Mutational analysis of a minibinder against very short patch repair endonuclease

Very short patch repair endonuclease is a bacterial enzyme that nicks DNA beside T:G mismatches. The site addressed here combined a basic N-terminal helix, bearing exposed hydrophobic side chains, with a neighboring aromatic cluster.

Target sequence: MDVFSPEKRSQVMSRIRSKDTKPEKIIRSILHKLGFRFRINRKDLPGKPDIVLPKYKTVIFVHGCFWHQHEGCKYAVMPKSNTNYWKPKLTKNVDRDKLNVKRLNEIGWNVLTIWECQIPTITKSPQIIEGKIKKEIY

The starting binder had 81 residues and three helices: DEFSEEEEYQMLADFLEHTASDFKKKVKARKGYSEKETDEKAEEMADAILEILDKAPDDYHALEIINAAEDKQKEMLDELQ

All structures and binding outcomes were computed, and none was checked by experiment. Each mutant was compared with the template, the best design up to that point, and its mutations were carried forward only if it became the new template.

1. E2G was predicted to be tolerated, and the template was unchanged. Glu2, in the binder's N-terminal loop, had no stable contact, and glycine only grazed the target's His68, Asn93, Arg96 and Asn100. There was apparently little to lose by removing this side chain.

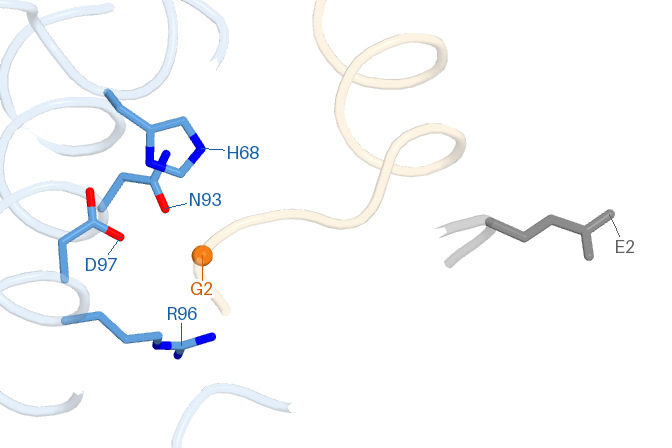
E2G near target His68, Asn93 and Arg96, with the old binder laid onto the new pose, the old side chain gray, the new residue orange and target residues blue. Here and below, any dashes link polar atoms that lie close in one sampled model; only those that persist from model to model count as bonds in the text.

2. D14Y with E17L was computed to be neutral. Both acids in the binder's first helix lost salt bridges to target Arg9, and position 17 lost a hydrogen bond to the backbone of target Phe4. Nonpolar contact may have compensated, since the tyrosine lay against target Tyr85 and the leucine against Phe4 and Arg9.

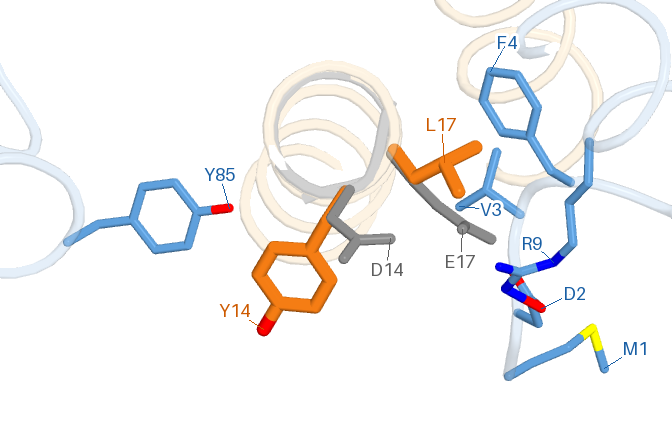
D14Y and E17L with target Phe4, Arg9 and Tyr85.

3. Together, D1E, M11F and A46F were predicted to impair binding. Binder residue 1 stayed peripheral, and Phe11 kept methionine's contacts with target Trp67, Tyr85 and Lys89. In the second helix, Phe46 reached target Gln11, but the binder's Asp47 and Leu50 lost their hold on target Lys8. Crowding by the ring at position 46 was a plausible cause, although it was not tested alone.

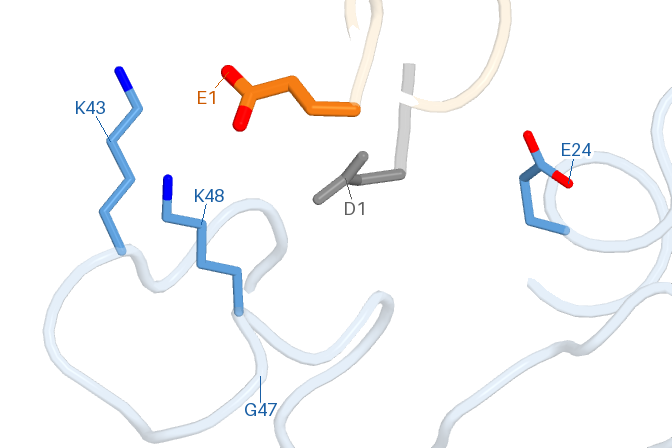
D1E near target Glu24, Gly47 and Lys48.

4. The pair A13L and D58N was predicted to be harmless. Binder Ala13 had touched only target Met13, whereas leucine also reached Phe4, Arg9 and Val12. Polar losses may have offset this gain: the loop asparagine could not keep the salt bridge to target Lys19, and binder Gln10 and Asp14 no longer bonded to target Arg9.

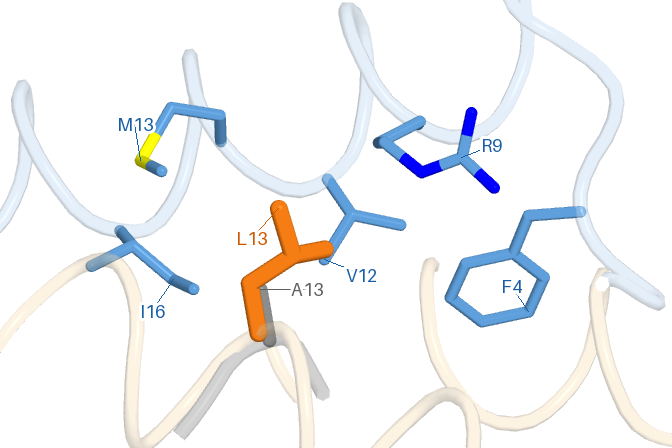
A13L among target Phe4, Arg9, Val12 and Met13.

5. Predicted binding was about the same with E17L and P57I. Binder Leu17 again exchanged polar bonds for nonpolar contact with target Phe4 and Arg9, while loop residue 57 remained at the fringe of target Lys19. The glutamate's bonds thus seemed replaceable.

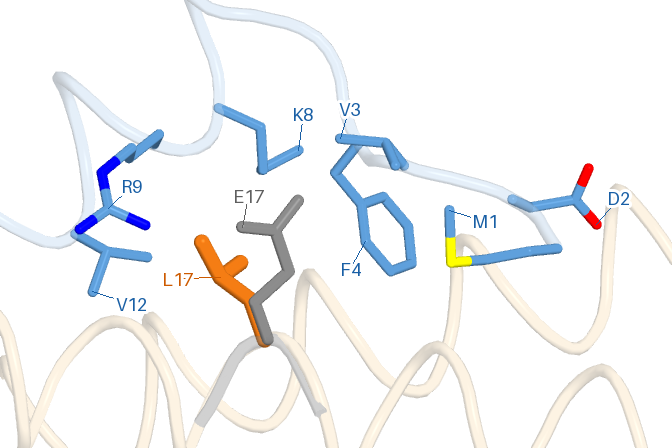
E17L beside target Phe4 and Arg9.

6. D1E was computed to be neutral. The binder's terminal aspartate had only brushed target Glu24, Gly47 and Lys48, and the longer glutamate found no lasting partner. This pointed to one or both phenylalanines as the trouble in mutant 3.

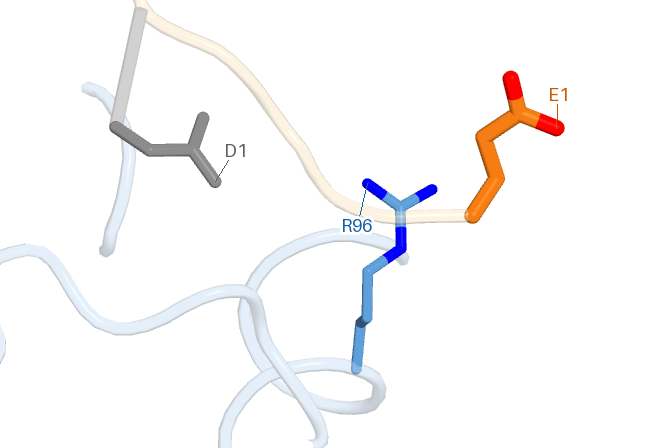
D1E and target Arg96, with the old binder laid onto the new pose.

7. L63N was predicted to be tolerated. Leucine, in the binder's third helix, had rested on target Phe66, Tyr75 and Val77. Asparagine kept the aromatic contacts, gave up Val77 and hydrogen-bonded to the backbone of target Lys74, which perhaps repaid the cost of placing an amide there.

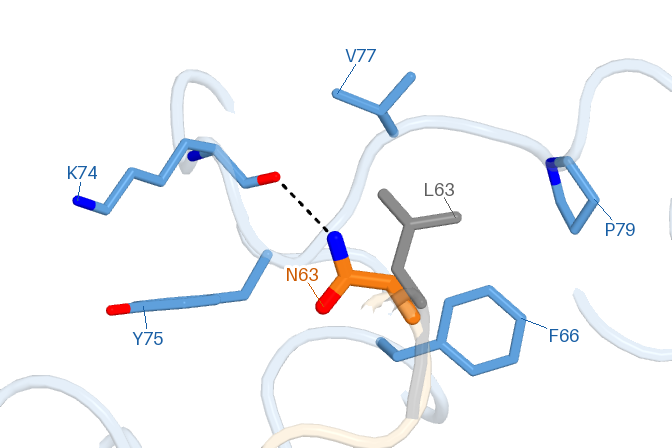
L63N with target Phe66, Lys74, Tyr75 and Val77.

8. E5R was predicted to improve binding, and this mutant became the template. Glu5, in the binder's first helix, had formed a salt bridge with target Lys22 but sat close to the acidic Asp20 and Glu24. Arginine paired with both of those target acids and lay against Pro23, so turning repulsion into attraction was the likely benefit. Binder Asp59 also gained hydrogen bonds to target Thr21 and the Lys19 backbone.

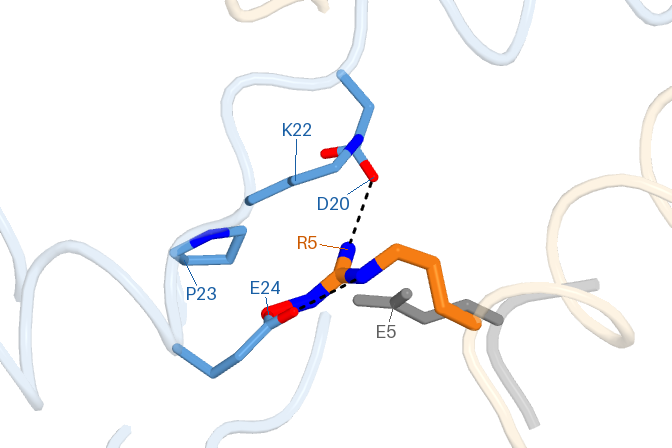
E5R with target Asp20, Lys22, Pro23 and Glu24.

9. S21Y made little difference to computed binding. The serine, in the binder's first helix, had touched target Val3 and hydrogen-bonded to the backbone of Met1. Tyrosine kept only the Val3 contact, so its larger ring found no additional partner.

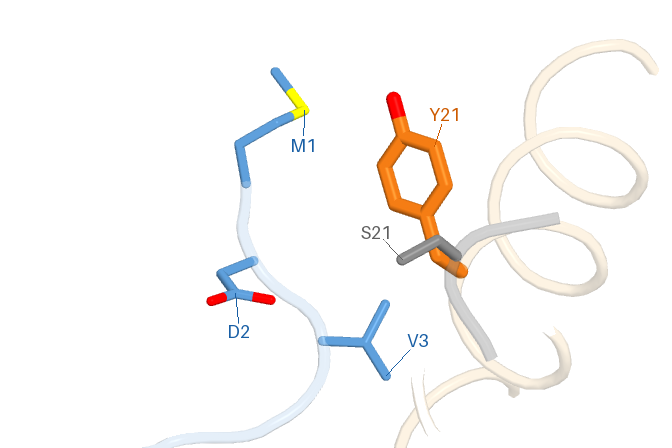
S21Y beside target Met1, Asp2 and Val3.

10. E7Q with E17Y was predicted to be harmless. Binder residue 7 was scarcely involved in either form. Tyrosine at 17 removed a like-charge approach to target Asp2, reached Val12 and bonded to the Arg9 backbone. These gains seemingly balanced the loss of salt bridges to target Arg9 and of hydrogen bonds to the Val3 and Phe4 backbone.

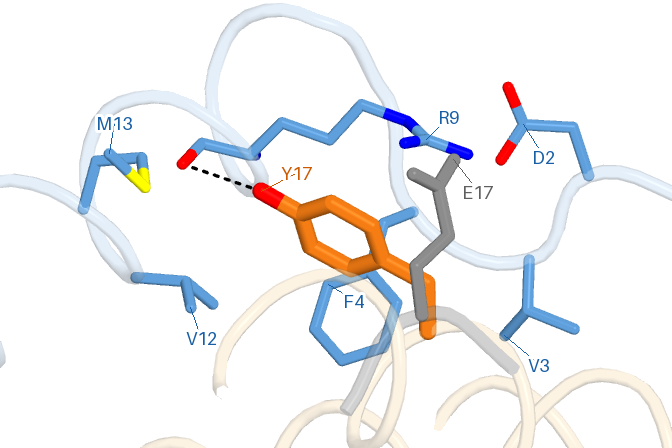
E17Y among target Asp2, Phe4, Arg9 and Val12.

11. F3I was predicted to be tolerated. Phenylalanine, in the binder's N-terminal loop, had contacted target Trp67, His68 and Asn93, whereas isoleucine met only His68. The ring's wider reach apparently added little.

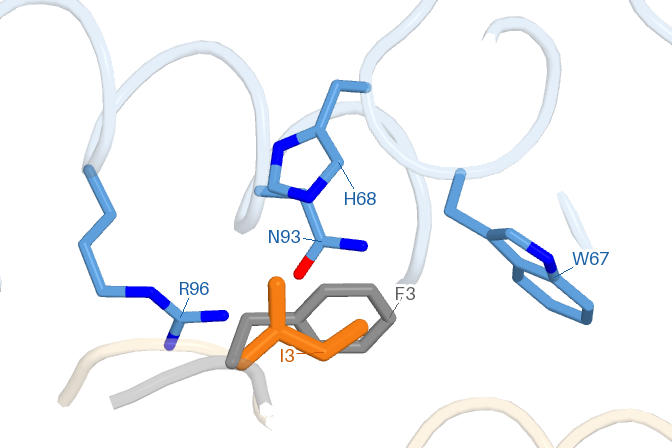
F3I near target Trp67, His68 and Asn93.

12. The combination of Q10L, F15Y and A62I was computed to be unfavorable. Binder Leu10 still touched target Met13 but could not hydrogen-bond to Arg9, while binder Tyr15 gained a bond to target Asn82. In the third helix, Ile62 put a branched side chain against target Phe66 and Trp67, which alanine already reached, and nearby binder Asp59 lost its bonds to target Lys19 and Thr21. Crowding or lost hydrogen bonds could have been responsible, but no mutation was isolated.

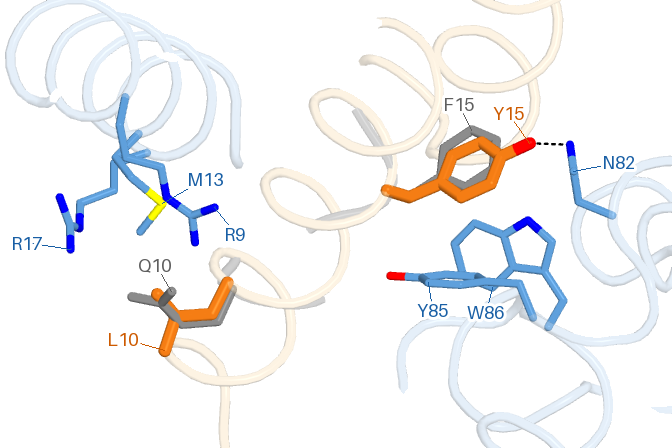
Q10L and F15Y with target Arg9, Met13, Asn82, Tyr85 and Trp86.

13. E2G, Y9N and D39E were jointly predicted to be advantageous, and all three entered the template. In the binder's first helix, Asn9 kept tyrosine's contact with target Ile16 and hydrogen bond to Asp20, but no longer reached Arg17. Gly2 gave up a bond to target Asn100, and binder residue 39 stayed off the interface. Meanwhile, binder Arg5 switched a salt bridge from target Glu24 to Glu116, and binder Glu8 bonded to the backbone of target Gly64. The smaller residue 9 may have let the helix settle differently, though the gain could be assigned only to the set.

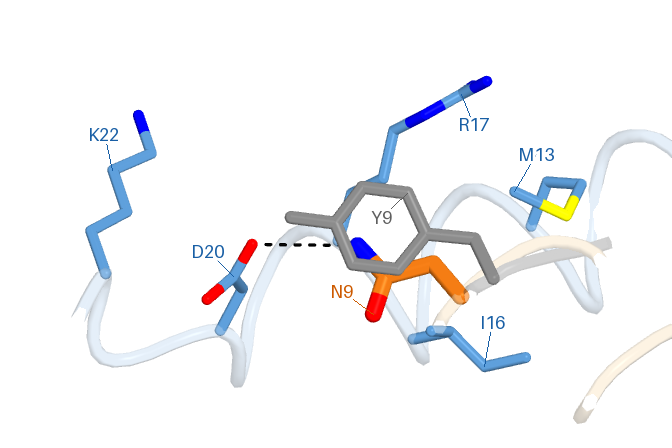
Y9N with target Ile16, Arg17 and Asp20.

14. G2E with H61N was predicted to be severely damaging. The restored binder Glu2 had no stable partner, and loop residue 61 touched target Tyr75 both before and after, so the direct contacts did not explain the result. Elsewhere, binder Glu8 and Asp54 lost hydrogen bonds to target Gly64 and Lys19, respectively. Glutamate and glycine had been interchangeable in mutant 1, which cast suspicion on H61N, although the template had since changed.

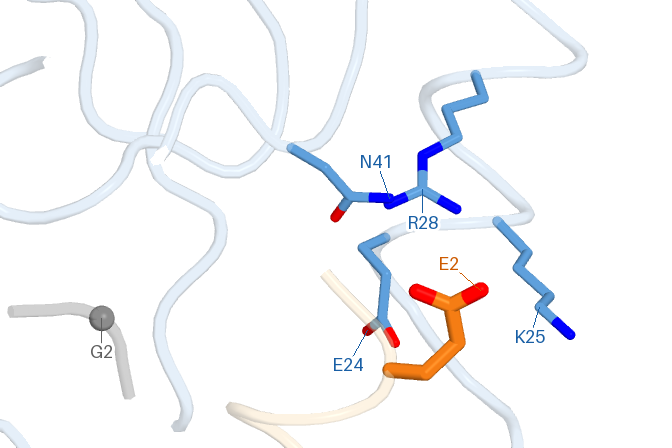
G2E and target Glu24, Lys25 and Arg28, with the old binder laid onto the new pose.

15. F15M, D47S and K55E together were computed to be neutral. Methionine kept phenylalanine's contact with target Trp86 and traded Tyr85 for Phe66, suggesting that a flexible hydrophobic chain also suited the aromatic cluster. In the binder's second helix, Ser47 lost the salt bridge to target Lys8 without evident net cost, and residue 55 only skimmed target Lys19 with either charge.

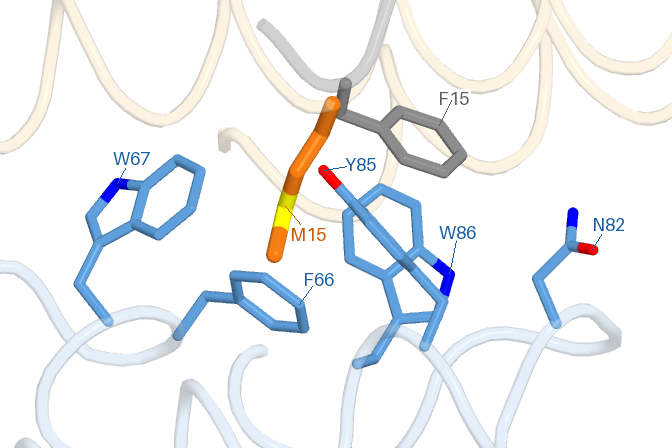
F15M among target Phe66, Tyr85 and Trp86.

16. M11L, E17I and A56D were predicted to impair binding greatly. Binder Leu11 retained the contacts with target Trp67 and Lys89, while the isoleucine lost glutamate's polar bonds to target Phe4 and Arg9. Leucine at 17 had lost the same bonds harmlessly, though a β-branched residue suits a helix less well. Binder Asp56 lost the backbone hydrogen bond to target Lys19, making a disturbed loop another possible cause.

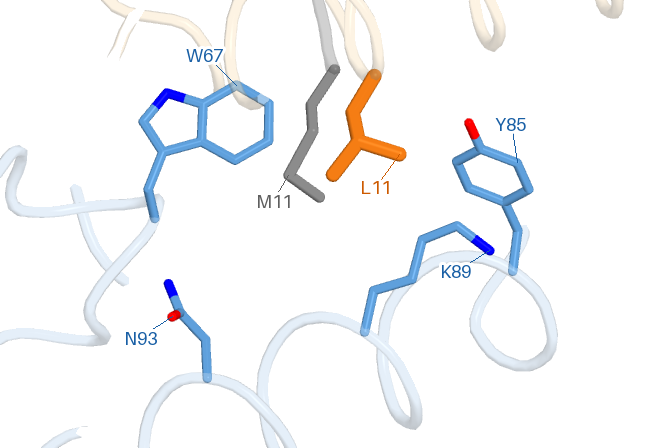
M11L with target Trp67, Tyr85 and Lys89.

17. The mutant carrying E6P, A20M and E70R was computed to be strongly unfavorable. Proline removed a salt bridge to target Arg17 and may have distorted the start of the binder's first helix. Binder Met20 touched target Val3 and Phe4 as alanine had, and Arg70, in the third helix, kept a hydrogen bond to target Ser81 but lost the one to Asn82. Their separate effects could not be distinguished.

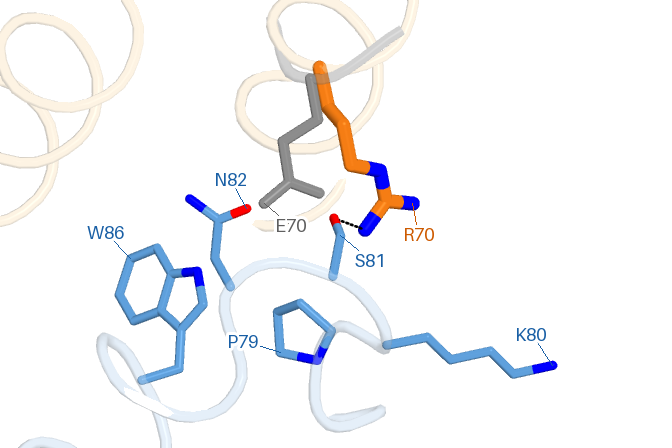
E70R near target Ser81 and Asn82.

18. F3L with D59G was predicted to be helpful, and both mutations joined the template. Binder Leu3 kept the contact with target His68 but not Asn93. Binder Asp59 had by now only grazed target Thr21, whereas glycine formed a backbone-to-backbone hydrogen bond with target Lys19. Glycine's flexibility may have eased that bond, although aspartate had made it in mutant 8 and neither mutation was tested alone.

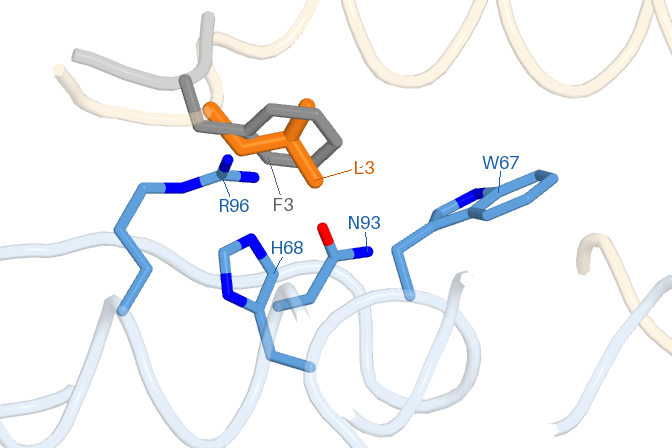
F3L near target Trp67, His68 and Asn93.

19. L12F with A56P was predicted to be harmful, so the template stood. Binder Phe12 met the same target residues as leucine, Ile16 and Trp67, but its bulk may have displaced its neighbors, since binder Leu53 lost contact with target Ile16. Binder Pro56 lost the backbone hydrogen bond to target Lys19, echoing mutant 16. Either change could have contributed.

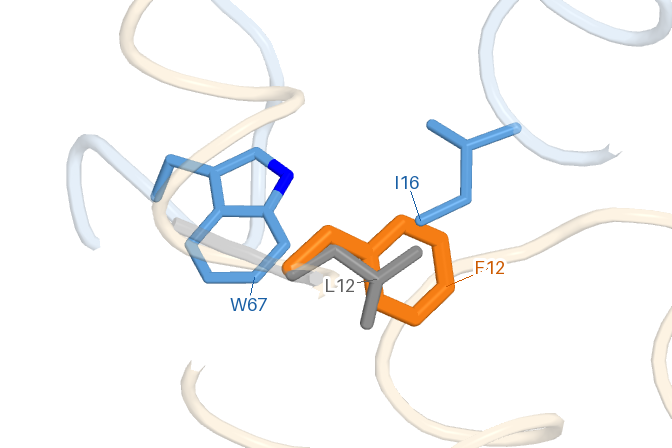
L12F with target Ile16 and Trp67.

The best design was mutant 18, which carried E2G, F3L, E5R, Y9N, D39E and D59G. It was predicted to bind far better than the starting design, and its interface was modelled with confidence.

Final sequence: DGLSREEENQMLADFLEHTASDFKKKVKARKGYSEKETEEKAEEMADAILEILDKAPDGYHALEIINAAEDKQKEMLDELQ

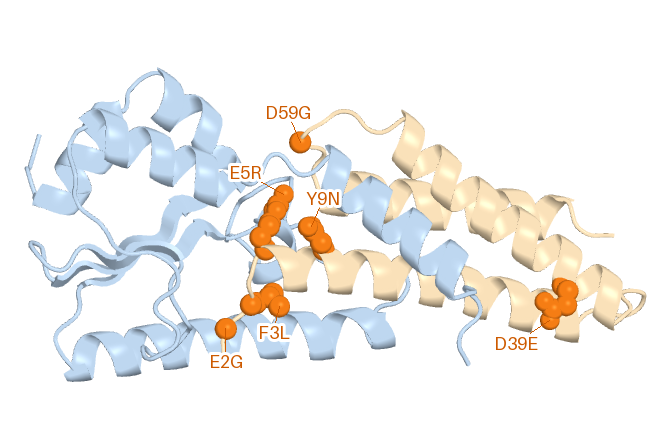
The final complex, with the target pale blue, the binder pale orange and side chains that differ from the start shown as orange spheres.

The predictions favored a binder that covered both hydrophobic regions of the target. Binder Ala13, Ala20, Ala46, Leu50 and Leu53 lined the target's N-terminal stretch around Phe4, Val12, Met13 and Ile16. Binder Met11, Leu12, Phe15, Ala62, Leu63 and Ile66 engaged the aromatic cluster of target Phe66, Trp67, Tyr75, Tyr85 and Trp86. Leucine at binder position 13, methionine at 15 and asparagine at 63 appeared acceptable, but extra contact did not by itself improve predicted binding.

Around this core, the predictions favored complementary charge and backbone hydrogen bonding. The clearest preference, established by a single mutation, was for arginine at binder position 5, facing the target's acidic Asp20, Glu24 and Glu116. Combined mutations supported a small polar residue at binder position 9 and a loop, with Ala56 and Gly59, whose backbone could bond to target Lys19. Binder positions 1, 3, 17 and 21 accepted more than one side chain.

The predictions disfavored an acid at binder position 5. Less certainly, because these changes came in combinations, they argued against enlarging binder residues 12, 46 and 62, replacing Ala56 or His61, and giving up the bonds from binder Glu6 and Glu70 to target Arg17 and Asn82.